The target is a DUF488 domain-containing protein from Sulfobacillus.

Target sequence: MRAILIARIKEGTPSDFYRILVDRLWPRGIRKDQTFWQEWLPEVAPSTQLRRYFHGHWDDLDTFRIRYLHELRNNTSSQLQRLFTLVQTRPVALLTFSRDIERSQVPILREFLKREAHDE

Starting nanobody, numbered sequentially rather than by an antibody scheme: QVQLQESGGGLVQPGGSLRLSCAASGDILKIILMGWYRQSPGKQRELVATIYGDGATEHVYSVKGRFTISRENAKNAWYLQMNSLKPEDTGVYYCHAKAIGEPRSWGQGTQVTVSS

Folding the sequences together gives this model.
Amino acid sequence: MRAILIARIKEGTPSDFYRILVDRLWPRGIRKDQTFWQEWLPEVAPSTQLRRYFHGHWDDLDTFRIRYLHELRNNTSSQLQRLFTLVQTRPVALLTFSRDIERSQVPILREFLKREAHDE
Amino acid sequence: QVQLQESGGGLVQPGGSLRLSCAASGDILKIILMGWYRQSPGKQRELVATIYGDGATEHVYSVKGRFTISRENAKNAWYLQMNSLKPEDTGVYYCHAKAIGEPRSWGQGTQVTVSS
């Protein structure tokens, strides 16, 4: 398993890390020619319904984690397939514009990718 | 769980070709990795080729340029085209797949024998 970093979109990462935006929405105020990432995979992010639930229940990270993991386990999108290929073949940086990365979806996604792509 | 069935092995002369097939059934939409291992007599299984869920492929150095892994999504199958076969390619070839939430699935194996 290659390294998986998590970072905000404007944070620097080592040059050999492939930078992937994993937020569902394009950040407001970022133009298409301002490339802070190499790929955008919105379909791996929490659903709109789950994001709206989390905004109303900031103190319930355990429920968010359970529901997001459920969405990931049932996600059949080509973007999740692409993400698994990327993490299995090169170092990646998972990017978000969330101000508090540790309370965002990104640590959960990183843990899920590491667990499922473990090569045994 | 995903179930796998191989076919296409056999006896072939050096320099010849074979095409192995692996058919998958069950919960195939969650497969993130598919591929082939081989096992020569008295040795451990070794990786031969991998195809990922998005279609990207990797081949080990000893088979690059001679073997090609491919996938046919409409048939839920993947293939190993083996060209320019050598006696050292002799062994049992196993297809395998990894699906989200499941341990790896393995086929029963198909014998490939390369000899004069």

All structures and binding changes described here were predicted by computation, not measured.

## Candidate 1: Ile100 to Asp

When it came to Ile100 to Asp, predicted binding got far worse. In the binder's CDR3, Ile100 had packed against the target's Phe84, Phe112 and Glu116. With Asp there, the model could not place the binder reliably. A carboxylate is probably a poor fit beside two aromatic rings and another acid.

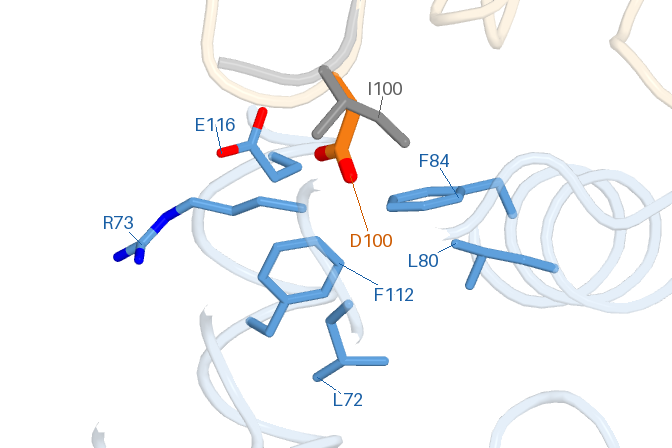
Ile100 to Asp, overlaid on the earlier pose near Phe84, Phe112 and Glu116, with the old side chain gray, the new one orange and target residues blue. Each close-up shows one of several predicted models, with close polar atoms joined by dashes; the text counts only contacts that most of the models share.

## Candidate 2: Arg104 to Leu

In terms of predicted binding, Arg104 to Leu was a large step backward from the working design. This CDR3 arginine had formed a salt bridge with the target's Asp119, and the mutant had no dependable pose. An uncharged, greasy side chain may be ill suited to the target's acidic tail.

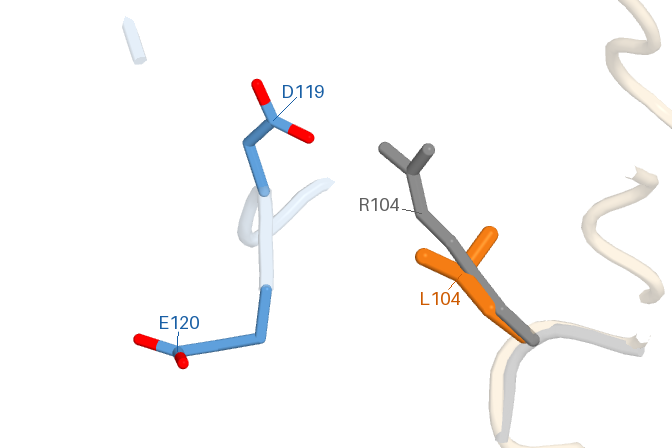
Arg104 to Leu, overlaid on the earlier pose near the target's Asp119 and Glu120.

## Candidate 3: Ile31 to Tyr, Arg104 to Lys

Ile31 to Tyr and Arg104 to Lys were modeled together, and they appeared to enhance binding. In CDR1, Tyr31 kept the backbone hydrogen bond that Ile31 had made to the target's Gln81. Lys104 retained a positive charge but made no steady contact, so a fixed bridge to the target's Asp119 seemed dispensable.

The binder's Ile32 gained a backbone hydrogen bond to the target's Gln88, while the binder's Lys30 lost its bond to the backbone of target Arg73. Neither mutation could be credited alone, and both entered the working design.

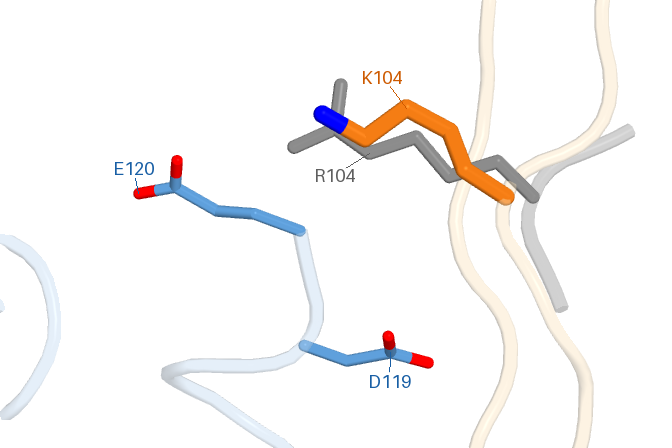
Arg104 to Lys, with the target's Asp119 and Glu120.

## Candidate 4: Lys98 to His, Ile100 to Val

By the model's reckoning, Lys98 to His with Ile100 to Val was a heavy loss for binding. Lys98 in CDR3 had formed a salt bridge with the target's Glu116 and rested against its Asp119, while Ile100 had lain against its Phe84, Phe112 and Glu116. The double mutant's placement was uncertain. Histidine is shorter than lysine and mostly neutral, and valine fills less space than isoleucine, so either could have been responsible.

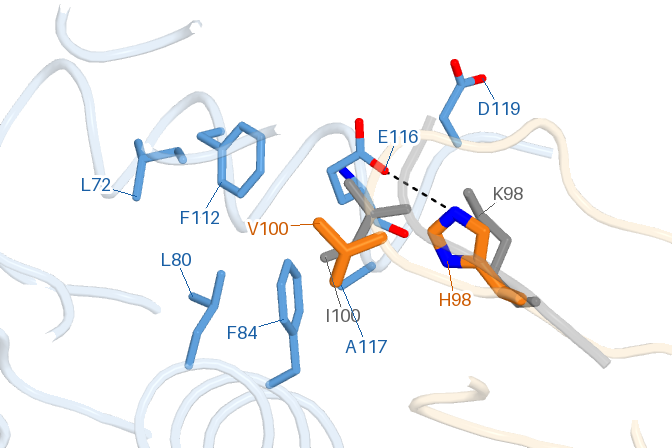
Lys98 to His and Ile100 to Val, with target residues including Phe84, Phe112, Glu116 and Asp119.

## Candidate 5: Gly53 to Asp

Our model estimated that Gly53 to Asp sharply diminished binding. The glycine, in CDR2, had only grazed the target's Gln81 and Thr85, yet replacing it left no trustworthy pose. There may have been no room for a side chain against this helix, or the loop may have needed a backbone shape that glycine adopts most easily.

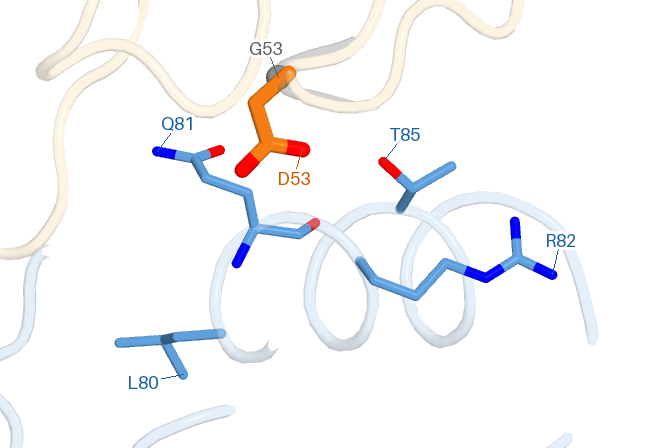
Gly53 to Asp, overlaid on the earlier pose near the target's Leu80, Gln81, Arg82 and Thr85.

## Candidate 6: Gly53 to Ser

Gly53 to Ser was computed against the working design, and the outcome was strongly negative for binding. Glycine's light contact with the target's Gln81 and Thr85 again gave way to an unresolved placement. Since serine is small and neutral, the two results pointed to space or backbone geometry more than charge.

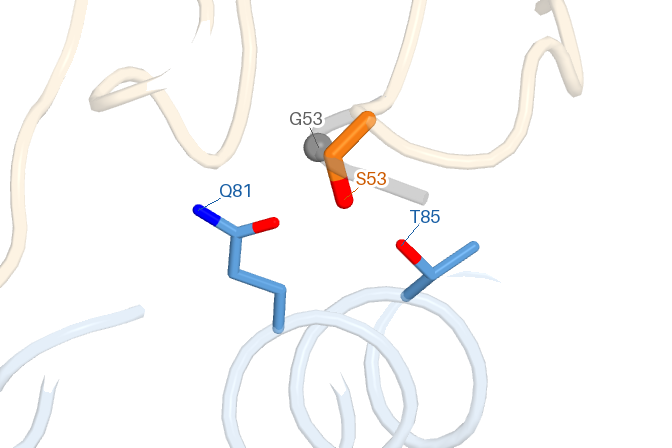
Gly53 to Ser, with the target's Gln81 and Thr85.

## Candidate 7: Leu29 to Phe

With Leu29 to Phe, predicted binding got better. In the working design, this CDR1 leucine had offered only a backbone hydrogen bond to the target's Gln81. Phe29 kept that bond and also packed against the target's Thr76, although the binder's Tyr31 lost its own bond to Gln81. The broad ring plausibly covered the threonine's methyl group better than leucine had. Phe29 was carried forward.

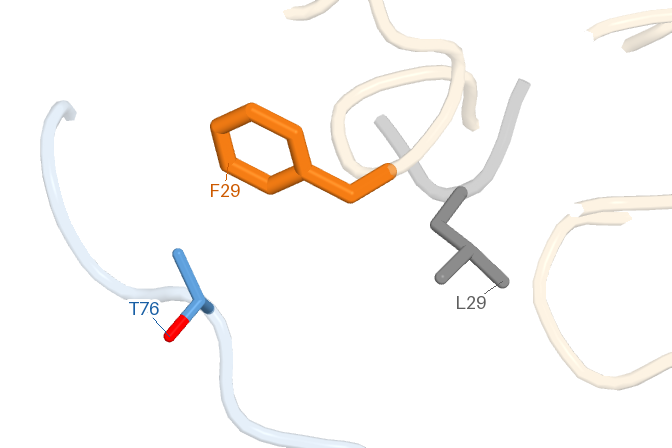
Leu29 to Phe, with the target's Thr76.

## Candidate 8: Ile32 to Asn

For predicted binding, Ile32 to Asn fell far behind the working design. Ile32 in CDR1 had packed against the target's Phe84 and Glu116 while its backbone bonded to the target's Gln88. With Asn, the model did not settle on a bound arrangement. A polar amide was probably a poor substitute for branched hydrocarbon against an aromatic ring.

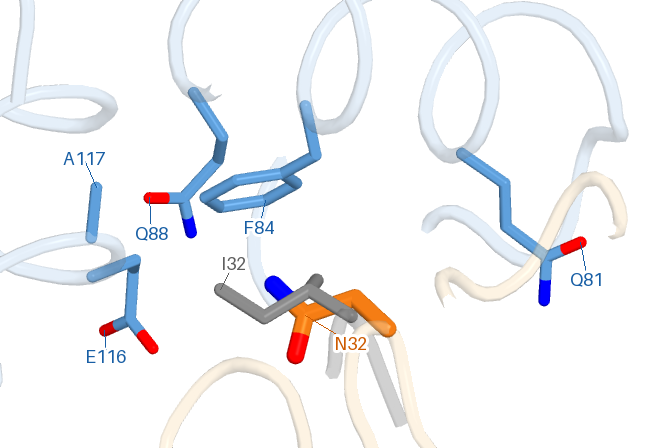
Ile32 to Asn, with target residues including Phe84, Gln88 and Glu116.

## Candidate 9: Ile32 to Leu, Gly101 to Asp

The model next took up Ile32 to Leu with Gly101 to Asp, and the pair appeared to impair binding severely. Leu32 still touched the target's Phe84 and picked up its Gln81, but lost the contact with Glu116 and the backbone bond to Gln88. Asp101 in CDR3 kept glycine's backbone bond to the target's Glu116 and gained packing and a salt bridge with its Arg73, but brought a negative charge close to Glu116.

Elsewhere in the binder, Lys30, Tyr31 and Leu33 gained contacts, while Phe29 came off the target's Thr76 and Ile100 came off its Phe84 and Glu116. Repulsion and disturbed packing may have outweighed the new salt bridge, though the two mutations' effects could not be separated.

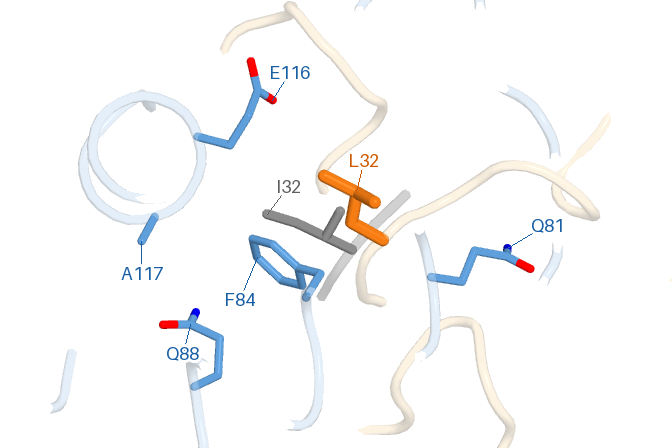
Ile32 to Leu, with target residues including Gln81, Phe84, Gln88 and Glu116.

## Candidate 10: Asp54 to Gly

As the model saw it, Asp54 to Gly was a major loss for binding. Asp54 in CDR2 had packed against the target's Arg82 and Thr85, forming a salt bridge with the first and a hydrogen bond with the second. Glycine managed only a backbone bond to Thr85. The carboxylate had likely been valuable because it suited both a positive charge and a neighboring hydroxyl.

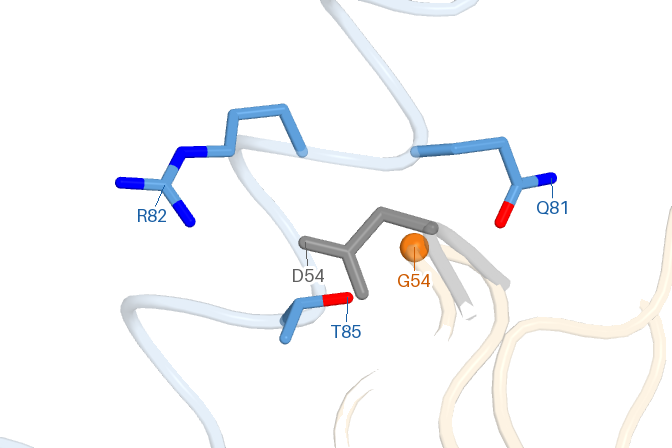
Asp54 to Gly, with the target's Gln81, Arg82 and Thr85.

## Candidate 11: Lys30 to Trp

Our model estimated that Lys30 to Trp left binding about the same. Lys30 in CDR1 had merely brushed the target's Arg73 and Gln81. Trp30 packed against the target's Asn74, while the binder's Ile100 lost contact with the target's Glu116. Tolerance of so different a side chain suggested a permissive position at the interface edge. The working design kept Lys30.

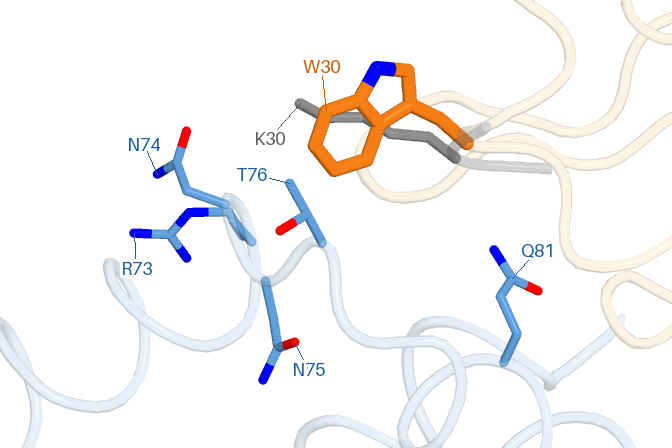
Lys30 to Trp, with target residues including Arg73, Asn74 and Gln81.

## Candidate 12: Phe29 to His, Glu58 to Tyr

Computed against the working design, Phe29 to His with Glu58 to Tyr came out strongly negative for binding. His29 preserved the backbone bond to the target's Gln81 but no longer packed on its Thr76. In CDR2, Glu58 had lightly touched the target's Thr89, and Tyr58 found no lasting partner. The smaller, more polar ring at 29 may have contributed, but neither mutation was tested alone.

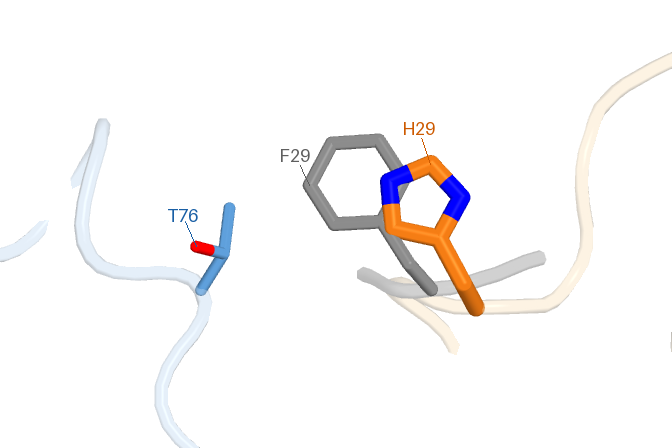
Phe29 to His, with the target's Thr76.

## Candidate 13: Glu102 to His, Pro103 to Arg

When it came to Glu102 to His with Pro103 to Arg, predicted binding stayed roughly where it was. In CDR3, Glu102 had skimmed the target's Glu116, and Pro103 had made no consistent contact. Both replacements only grazed the target's Asp119, and the binder's Phe29 lost its packing on the target's Thr76. Added positive charge near the acidic tail formed no salt bridge, and neither mutation was kept.

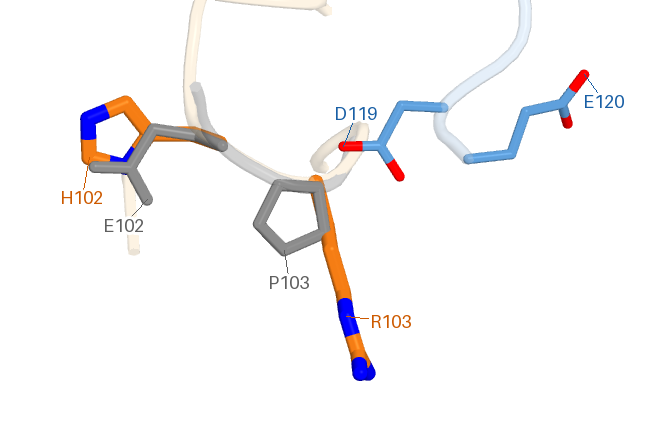
Glu102 to His and Pro103 to Arg, with the target's Asp119 and Glu120.

## Candidate 14: Gly101 to His

In terms of modeled binding, Gly101 to His was a big step back from the working design. Gly101 had hydrogen-bonded through its backbone to the target's Glu116, and with histidine no convincing pose emerged. Both candidates that put a side chain here fared badly, suggesting that glycine's small size or flexibility helped seat CDR3.

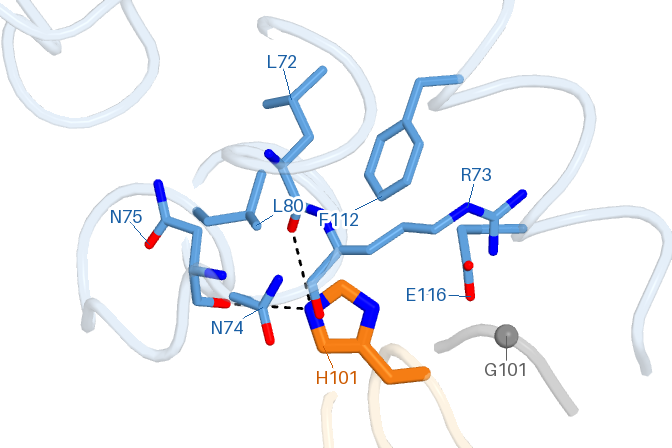
Gly101 to His, with target residues including Arg73, Phe112 and Glu116.

## Candidate 15: Phe29 to Gln

Phe29 to Gln was modeled in this case, and it appeared to impair binding. Gln29 held the backbone bond to the target's Gln81 but gave up the packing on its Thr76. The binder's Tyr31 regained a backbone bond to Gln81 and its Glu58 packed on the target's Thr89, evidently without compensating. Together with the leucine and histidine results, this suggested a preference for a large nonpolar ring at 29.

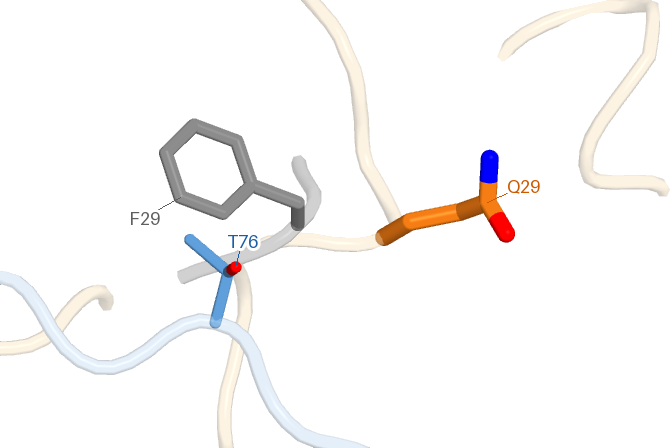
Phe29 to Gln, with the target's Thr76.

## Candidate 16: Leu33 to Arg

In the model's view, Leu33 to Arg was a gain for binding. Leu33 in CDR1 had made only glancing contact with the target's Gln88. Arg33 hydrogen-bonded to that residue and to the backbone of the target's Ala117, and formed a salt bridge with its Asp119. The binder's Ile32 also gained packing on Ala117. Arginine's reach and hydrogen-bond donors probably suited the end of this helix and the acidic tail beyond it. Arg33 joined the working design.

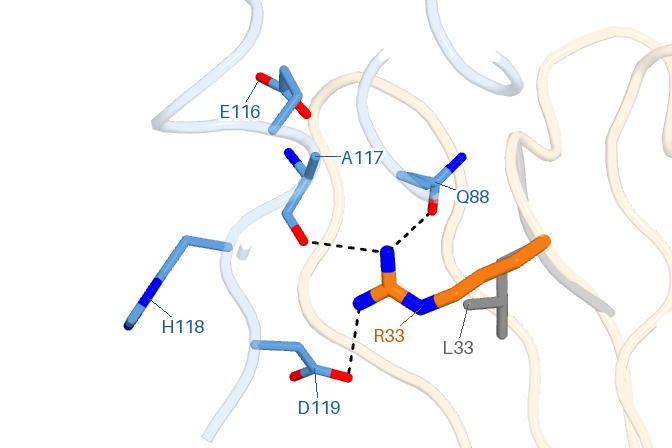
Leu33 to Arg, with target residues including Gln88, Ala117 and Asp119.

## The final design

Candidate 16 was the best overall, carrying Leu29 to Phe, Ile31 to Tyr, Leu33 to Arg and Arg104 to Lys. It was predicted to bind far better than the starting nanobody, with a confidently modeled interface. In that model, the binder's Lys104 formed a salt bridge with the target's Asp119, and its Lys30 again bonded to the backbone of target Arg73.

Final sequence: QVQLQESGGGLVQPGGSLRLSCAASGDIFKYIRMGWYRQSPGKQRELVATIYGDGATEHVYSVKGRFTISRENAKNAWYLQMNSLKPEDTGVYYCHAKAIGEPKSWGQGTQVTVSS

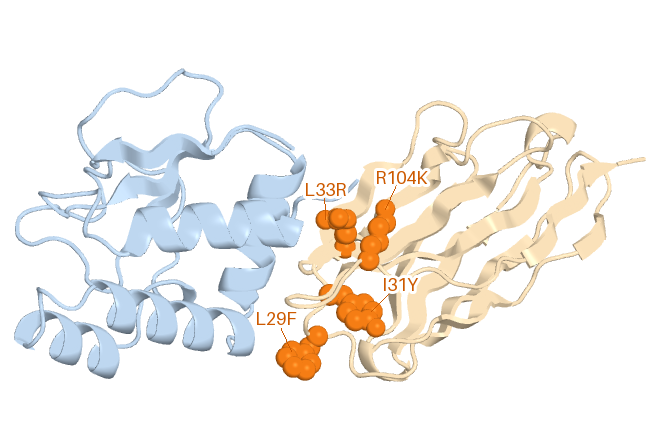
The whole final complex, with the target pale blue, the binder pale orange and side chains that differ from the start as orange spheres.

## What the predictions favored

The predictions favored nonpolar side chains against the target's Phe84 and Phe112, supplied by the binder's Ile32 on the first and Ile100 on both. Polar replacements fared badly, and even leucine at 32 and valine at 100 appeared only in poorly performing pairs. Near the target's Thr76, phenylalanine was the preferred residue at binder position 29.

Around that packing, the model favored complementary charges. The binder's Arg33, Lys98 and Lys104 faced the target's acidic Glu116 and Asp119, while the binder's Asp54 met the target's Arg82 and Thr85. The binder's Tyr52 lay against the target's Thr85, Gln88 and Thr89 but was never varied. Binder positions 30, 102 and 103 tolerated the changes tried without benefiting.

The predictions argued against adding side chains at the binder's Gly53 or Gly101, removing the acid at 54, losing the positive charge at 104, or placing an acid beside the target's Glu116.